User: What surface does this minibinder cover on its target, a YbaB/EbfC DNA-binding family protein from Actinomycetes?

Target: MIGPFFSINESNIGHAAMRAASRPIPQDAPAEMKLGLRTDDSGHEEAYIEVSTPQGFSRGIRIGKPRVVEILEIQDDEDCRTACQRYIDDLAQQARQAVLDAQAHSEHFGDSNLDAGDEPYVAGPAD

Starting binder: PLESLFKRAAKAILSAIFHVLRQAVRERNKKKNPDAPRYIKRYKRVQRFFQDIIAELLEEEAQ

Predicted structure:
Amino acid sequence: MIGPFFSINESNIGHAAMRAASRPIPQDAPAEMKLGLRTDDSGHEEAYIEVSTPQGFSRGIRIGKPRVVEILEIQDDEDCRTACQRYIDDLAQQARQAVLDAQAHSEHFGDSNLDAGDEPYVAGPAD
Amino acid sequence: PLESLFKRAAKAILSAIFHVLRQAVRERNKKKNPDAPRYIKRYKRVQRFFQDIIAELLEEEAQ
Repeated sequence: MIGPFFSINESNIGHAAMRAASRPIPQDAPAEMKLGLRTDDSGHEEAYIEVSTPQGFSRGIRIGKPRVVEILEIQDDEDCRTACQRYIDDLAQQARQAVLDAQAHSEHFGDSNLDAGDEPYVAGPAD
Repeated sequence: PLESLFKRAAKAILSAIFHVLRQAVRERNKKKNPDAPRYIKRYKRVQRFFQDIIAELLEEEAQ
């Protein structure tokens, strides 16, 4: 019998996603990326990748539970691996775009205007 | 400083995925309790695929 979850070794995880996020991006943008967590009214944590700059620009990339559940239920190994690949590619693209957006906002004196169509990240359960 | 930021982005992505994956497995196990080994096997498979995919991306970038 195995416990309900295994510990994640963070040192093994970071490098691949970092490289995907770094693909042809100007290297001068002072942006930070970190895990953002929020607890909904049901007590479930929602996970985001937060992109932020010292000027106050902030954007969140939500890790969708329905997409992760869909992947978990795929029975065929090849189809499951393909779905994982597609999701990583999608997240890497969104992370890359968030860094580019952060750089563009820094060049325009750090306006806090969020992109239309992106899901804004907000701290707290109200959203 | 930029290399450090990109390393944290990779860490954030995997941490977020595994956090959500862990929640989903807990909910499945709670509902179907008697078949926990099957869901643990599915969970390990998905973890392995995400880890392998990201490791391959890092190897491509290192070349």

Expert: Its two helices cover a largely hydrophobic face. The first lies across the target's strands, at Met33, Leu37, Ile49 and Ile63, and reaches Val68 and Leu72. The second follows the target helix bearing Cys80, Cys84 and Ile88. Charged target residues, including Lys65, Glu73 and Asp77, line the rim. All structures and outcomes here come from a prediction model, and real binding may differ.

User: The starting binder is the baseline. What happens with glutamate 61 to aspartate and alanine 62 to isoleucine?

Expert: The rank is about the same, so the baseline stays. The binder's Glu61 touches target Arg19 and forms a salt bridge with Arg23. In a shifted pose, the shorter Asp61 holds neither, which suggests that the bridge is dispensable. Position 62 has no stable contact before or after.

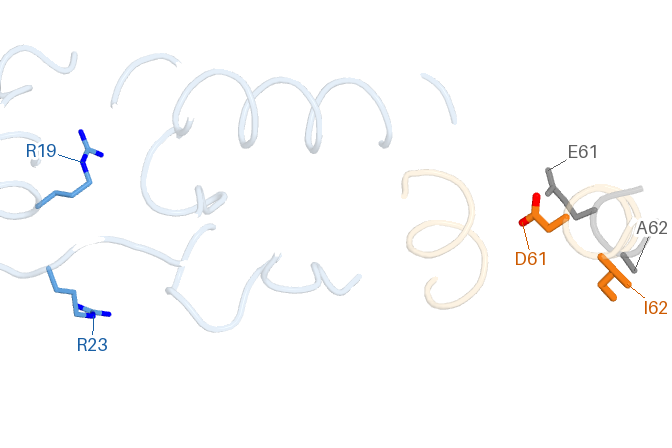
Glutamate 61 to aspartate and alanine 62 to isoleucine near target Arg19 and Arg23, with old side chains gray, new ones orange and target residues blue. The close-ups each come from a single predicted structure, whose polar contacts are dashed; the text goes by what most predictions agree on, which may be fewer bonds.

User: Suppose glutamate 61 to aspartate comes with alanine 10 to histidine instead.

Expert: Predicted binding is essentially unchanged, and neither is kept. The binder's Ala10 only grazes target Ile13, and His10 finds no lasting partner. The pose moves, and Asp61 again gives up the arginine contacts at no evident cost.

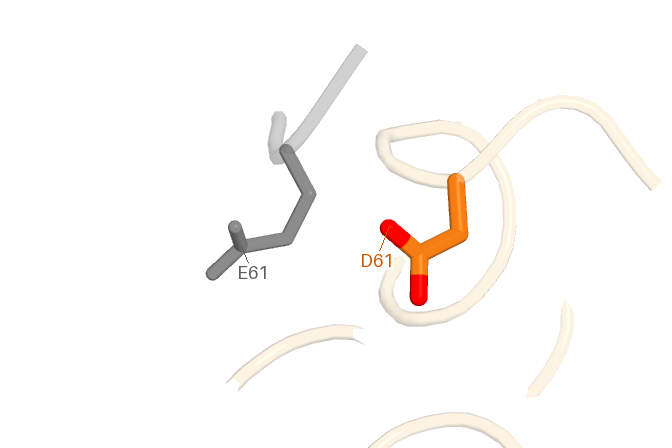
Glutamate 61 to aspartate, with the old binder overlaid on the new pose and no target residue near enough to draw.

User: What about leucine 58 to tryptophan?

Expert: It ranks level with the baseline and is dropped. The binder's Leu58 rests on target Ala16, whereas Trp58 makes no consistent contact once the pose shifts. The large ring seems to have no pocket to fill.

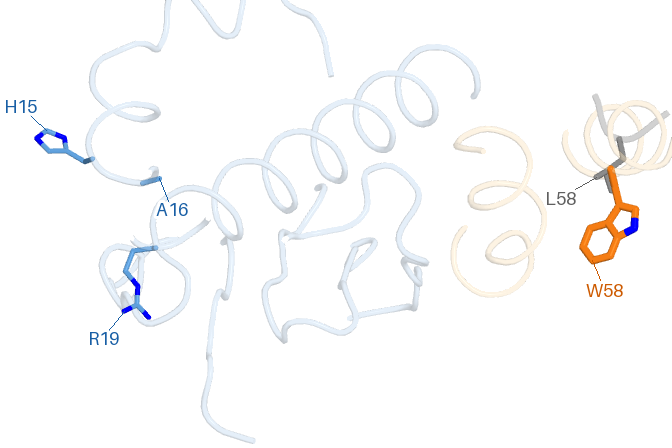
Leucine 58 to tryptophan, with target His15, Ala16 and Arg19.

User: How do leucine 21 to tyrosine and arginine 26 to phenylalanine fare?

Expert: That design ranks lower and is set aside. The binder's Tyr21 keeps leucine's contact with target Val68 and adds Leu72, while Phe26 reaches target Phe5 where arginine had no regular partner. The pose also shifts. These added contacts don't explain the decline, and either substitution could be responsible.

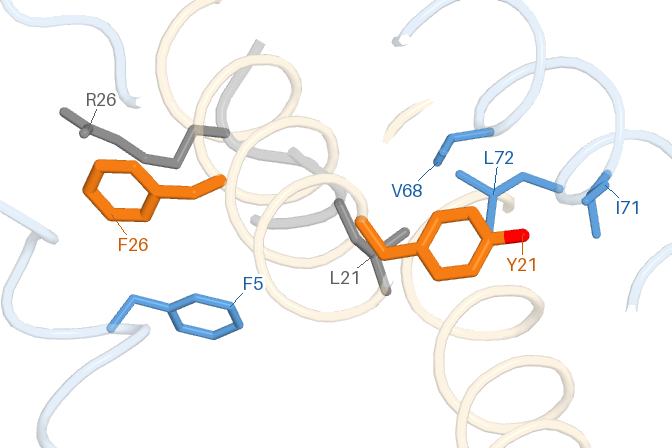
Leucine 21 to tyrosine and arginine 26 to phenylalanine, with target Phe5, Val68, Ile71 and Leu72.

User: And phenylalanine 6 to leucine with alanine 16 to glutamate?

Expert: Predicted binding is weaker, so the baseline stands. As the pose moves, binder position 6 trades target Met18 for Ala95. The binder's Glu16 keeps alanine's contact with target Ile63 and adds Ala47, but its His19 loses target Leu37. A charge among hydrophobic side chains is plausibly costly, though this round doesn't isolate it.

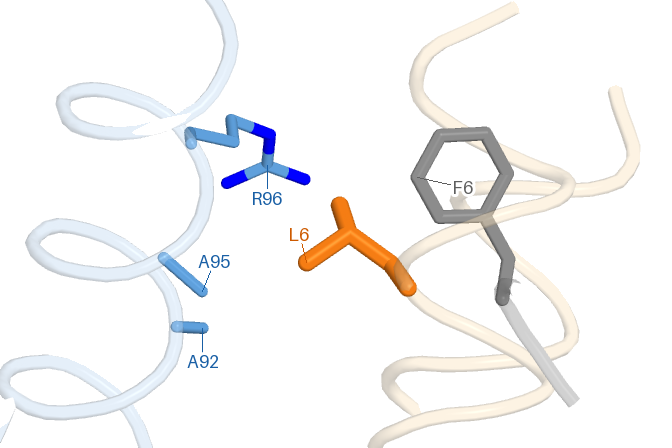
Phenylalanine 6 to leucine, with the old binder overlaid on the new pose, near target Ala92, Ala95 and Arg96.

User: What comes of alanine 12 to glutamine and tyrosine 43 to phenylalanine?

Expert: The rank hardly moves, and both are left behind. The binder's Ala12 sits against target Lys34 and Ile49; after a change of pose, Gln12 merely brushes Met33, Lys34 and Leu35. Binder position 43 skims target Leu72 with either ring, so its hydroxyl appears to matter little.

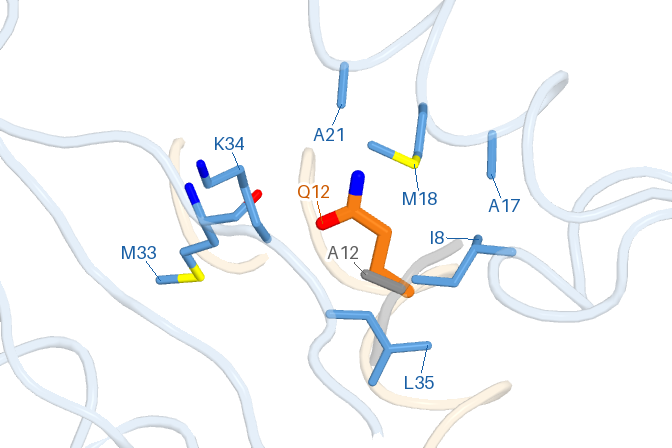
Alanine 12 to glutamine, with the old binder overlaid on the new pose, near target Met33, Lys34 and Leu35.

User: What does valine 25 to methionine do?

Expert: It ranks higher and becomes the baseline. The binder's Val25 leans on target Leu72, yet Met25 has no persistent contact. The pose shifts, taking binder Phe6 from target Met18 to Arg96. Methionine suits a helix better than branched valine does, which may help, but the local contacts don't account for the gain.

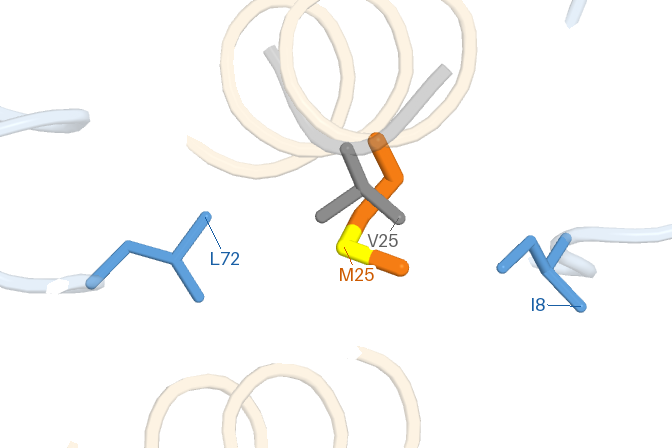
Valine 25 to methionine, with the old binder overlaid on the new pose, near target Ile8 and Leu72.

User: With Met25 in place, what about histidine 19 to leucine and valine 20 to asparagine?

Expert: The pair weakens predicted binding and is discarded. The pose moves, and binder position 19 swaps target Leu37 for Ala47. The binder's Asn20 touches target Lys65 and Val68 as valine does, but a polar amide may suit that greasy spot less well. The two effects can't be separated.

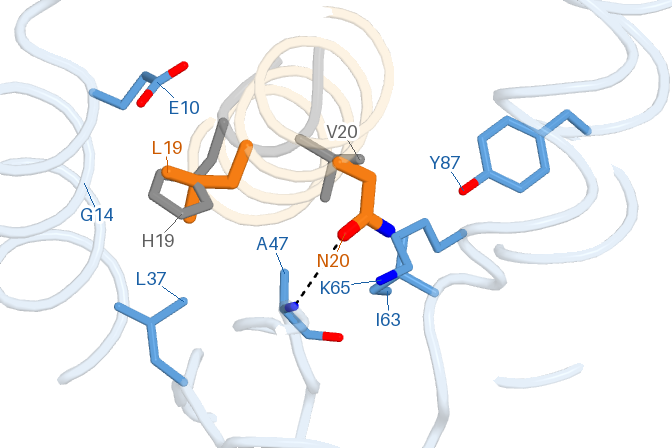
Histidine 19 to leucine and valine 20 to asparagine, with target residues including Leu37, Ala47, Ile63 and Lys65.

User: How does isoleucine 53 to aspartate turn out?

Expert: It ranks far lower, leaving the baseline intact. The binder's Ile53 nestles against target Cys84, Gln85 and Ile88, and Asp53 holds none of them. The pose shifts, with binder Val46 losing target Ile71 and Leu72, and binder Phe50 losing target Tyr87. A carboxylate is costly to bury, so it probably unseats the second helix from this hydrophobic stretch.

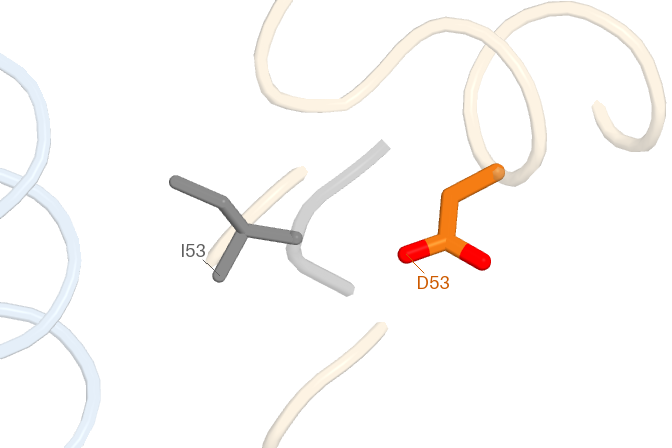
Isoleucine 53 to aspartate, with the old binder overlaid on the new pose and no target residue near enough to draw.

User: And leucine 21 to alanine together with arginine 28 to isoleucine?

Expert: Weaker binding is predicted, so neither carries forward. The binder's Leu21 presses on target Val68, which Ala21 scarcely reaches. Its Arg28 forms a salt bridge with target Glu73, while Ile28 has no stable partner. Lost packing, lost charge pairing or both could be the cause.

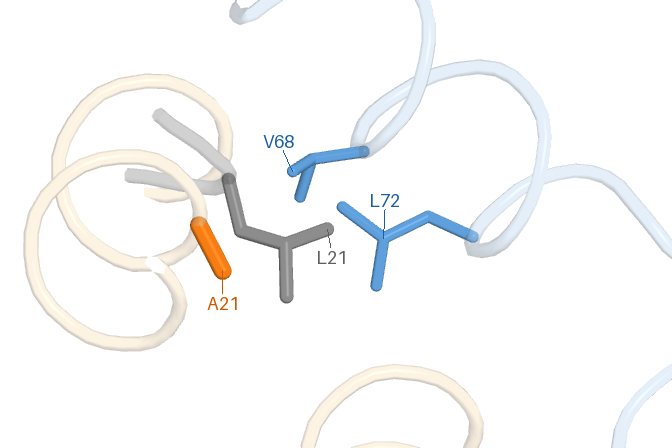
Leucine 21 to alanine, with target Val68 and Leu72.

User: What follows from alanine 12 to leucine and phenylalanine 49 to arginine?

Expert: The design roughly ties with the baseline, which stays. The binder's Leu12 keeps target Ile49 and adds Met33. Its Arg49 retains phenylalanine's contacts with target Arg81 and Cys84, perhaps through the aliphatic stem, but loses Cys80. Binder Tyr39 also loses its hydrogen bond to target Glu73. Gains and losses may cancel.

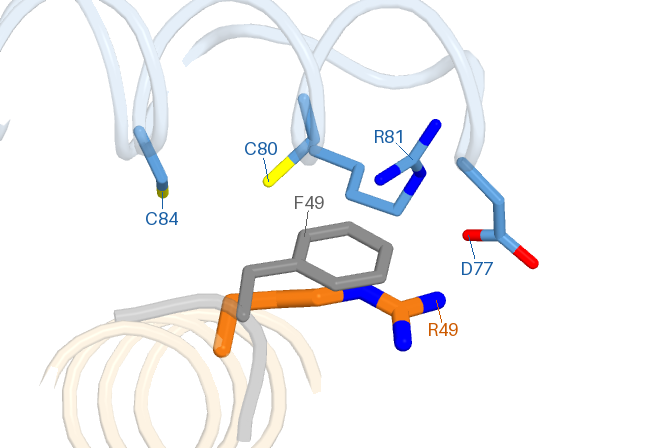
Phenylalanine 49 to arginine, with target Asp77, Cys80, Arg81 and Cys84.

User: What about arginine 22 to leucine and phenylalanine 50 to tyrosine?

Expert: There is no clear change in rank, and neither is adopted. Binder position 22 gives up target Ser11. In a shifted pose, the binder's Tyr50 still lies on target Cys84 and Ile88, though it leaves Tyr87. Either aromatic ring seems able to cover that patch.

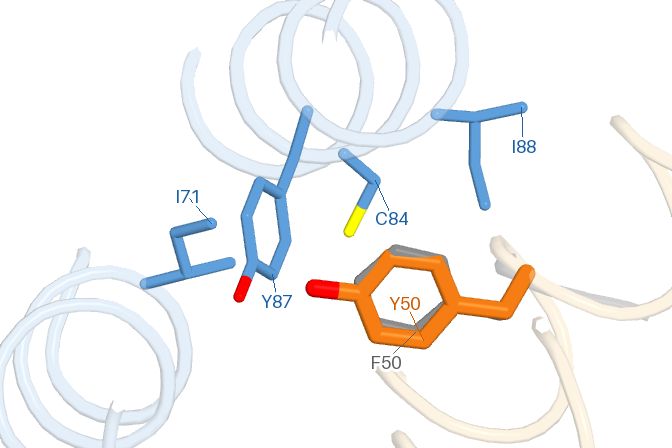
Phenylalanine 50 to tyrosine, with the old binder overlaid on the new pose, near target Ile71, Cys84, Tyr87 and Ile88.

User: How do leucine 5 to glutamine and histidine 19 to isoleucine compare?

Expert: Predicted binding is stronger, and both join the baseline. The binder's Gln5 keeps leucine's contacts with target Met33 and Val99, adds Pro30 and Ala31, and hydrogen bonds to the Ala31 backbone. An amide suits a loop, where backbone groups are often free to pair. Binder Ile19 meets target Leu37, as histidine does, with a more hydrophobic surface, and binder Val20 regains target Ile63. Either substitution could supply the gain.

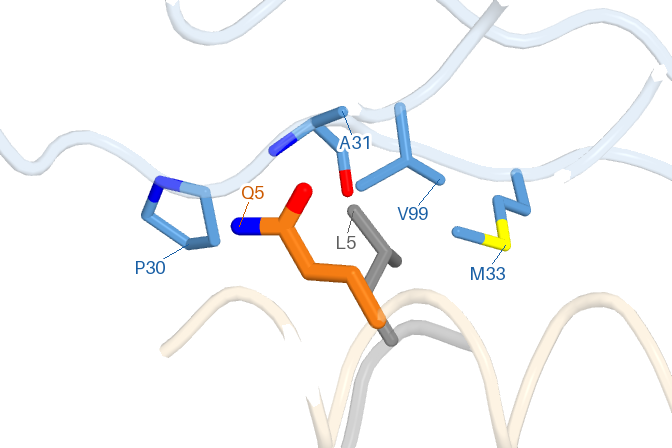
Leucine 5 to glutamine, with target Pro30, Ala31, Met33 and Val99.

User: On that baseline, what does leucine 57 to lysine do?

Expert: It ranks lower and is not kept. The binder's Leu57 just grazes target Ile88 and Ala92, while Lys57 lies against both and forms a salt bridge with Asp89. Elsewhere, binder Leu2, Gln5 and Phe6 lose target Gln103, Pro30 and Ala95, respectively. The bridge may not repay that loosening of the first helix.

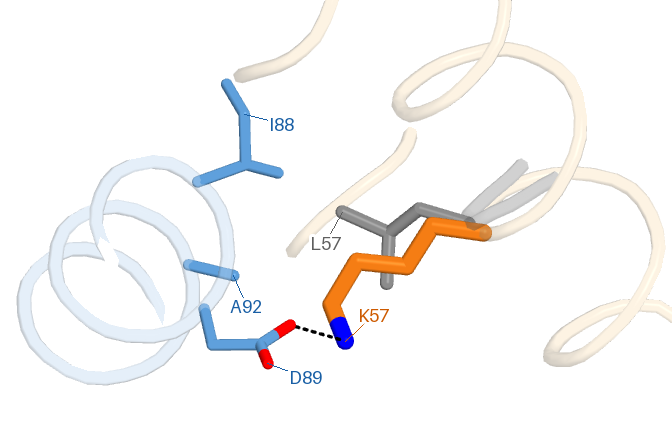
Leucine 57 to lysine, with the old binder overlaid on the new pose, near target Ile88, Asp89 and Ala92.

User: And arginine 8 to glutamine?

Expert: Predicted binding holds about steady, so arginine stays. The binder's Gln8 still touches target Met33 but lacks arginine's hydrogen bond to the Ala31 backbone. That bond appears to be expendable.

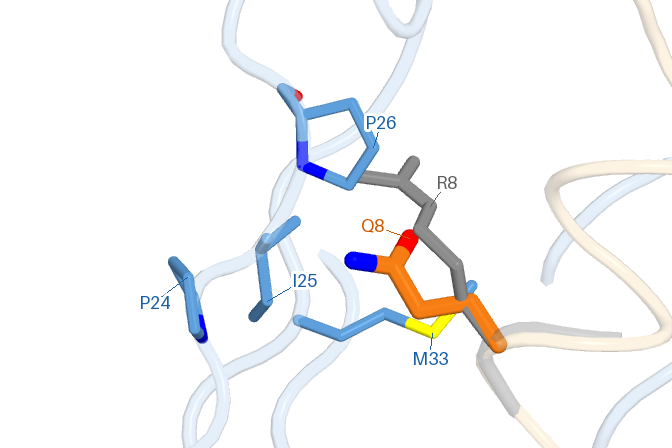
Arginine 8 to glutamine, with target Pro24, Ile25, Pro26 and Met33.

User: What happens with methionine 25 to phenylalanine and valine 46 to threonine?

Expert: Together they rank higher and form the new baseline. The binder's Phe25 lightly touches target Leu72, where methionine has no firm contact. Binder position 46 moves from target Ile71 and Leu72 to Cys80. Nearby, binder Arg45 gains a hydrogen bond to the target's Leu72 backbone, and binder Phe50 picks up target Ile71. The second helix may sit better, but neither substitution is tested alone.

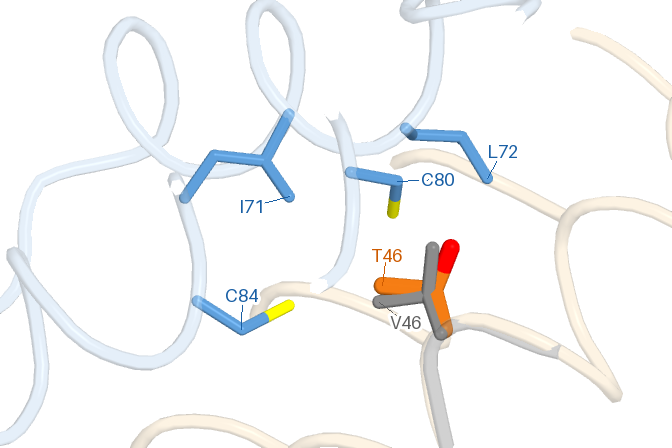
Valine 46 to threonine, with the old binder overlaid on the new pose, near target Ile71, Leu72, Cys80 and Cys84.

User: How about valine 20 to methionine?

Expert: It ranks about equal, and valine is retained. The binder's Met20 keeps target Ile63, Lys65 and Val68 and extends to Glu45, Glu46 and Gly64, while binder Ile17 loses target Ile63. There seems to be room for a longer nonpolar side chain, but little reward.

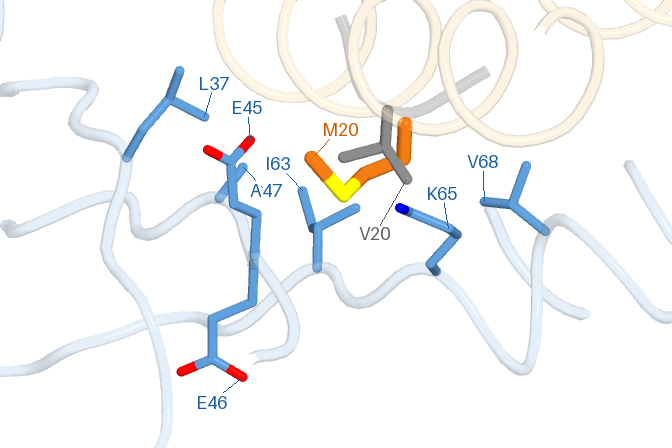
Valine 20 to methionine, with target residues including Glu45, Glu46, Ile63, Lys65 and Val68.

User: Which design is best overall?

Expert: The one carrying Gln5, Ile19, Phe25 and Thr46. It ranks far higher than the start, and its interface is predicted with confidence.

Final binder: PLESQFKRAAKAILSAIFIVLRQAFRERNKKKNPDAPRYIKRYKRTQRFFQDIIAELLEEEAQ

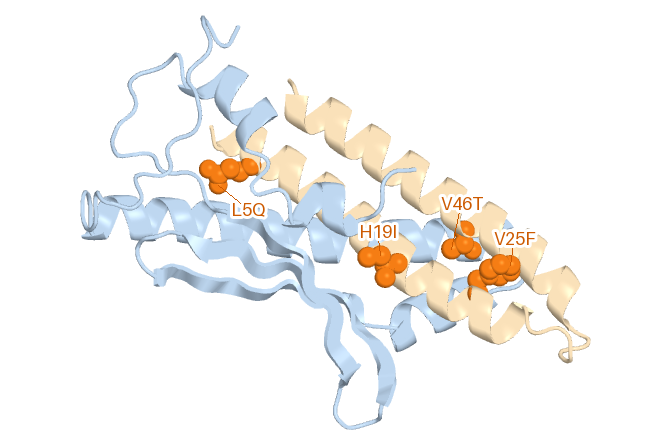
The whole final complex, with the target pale blue, the binder pale orange and side chains that differ from the start as orange spheres.

User: So what does this target want from a binder?

Expert: The predictions favor a hydrophobic core with polar partners around it. The clearest requirement is at binder position 53, where nonpolar isoleucine meets target Cys84 and Ile88, supported by an aromatic ring at 50 and by Phe49 and Ile54. On the first helix, binder Ile13, Ala16, Ile17, Ile19, Val20 and Leu21 provide nonpolar cover for target Leu37, Ile49, Ile63, Val68 and Leu91.

At the rim, the best design pairs its Gln5 with the target's Ala31 backbone, its Arg28 and Arg42 with target Glu73, and its Arg45 with target Asp77 and nearby backbone. Methionine is favored over valine at binder position 25, and phenylalanine there does better still when combined with Thr46.

Above all, the predictions argue against aspartate at binder position 53. They also disfavor lysine at 57 and, on evidence from paired substitutions only, glutamate at 16, asparagine at 20, and tyrosine or alanine at 21. An extra contact or salt bridge is not enough by itself, so check how both helices sit after each substitution.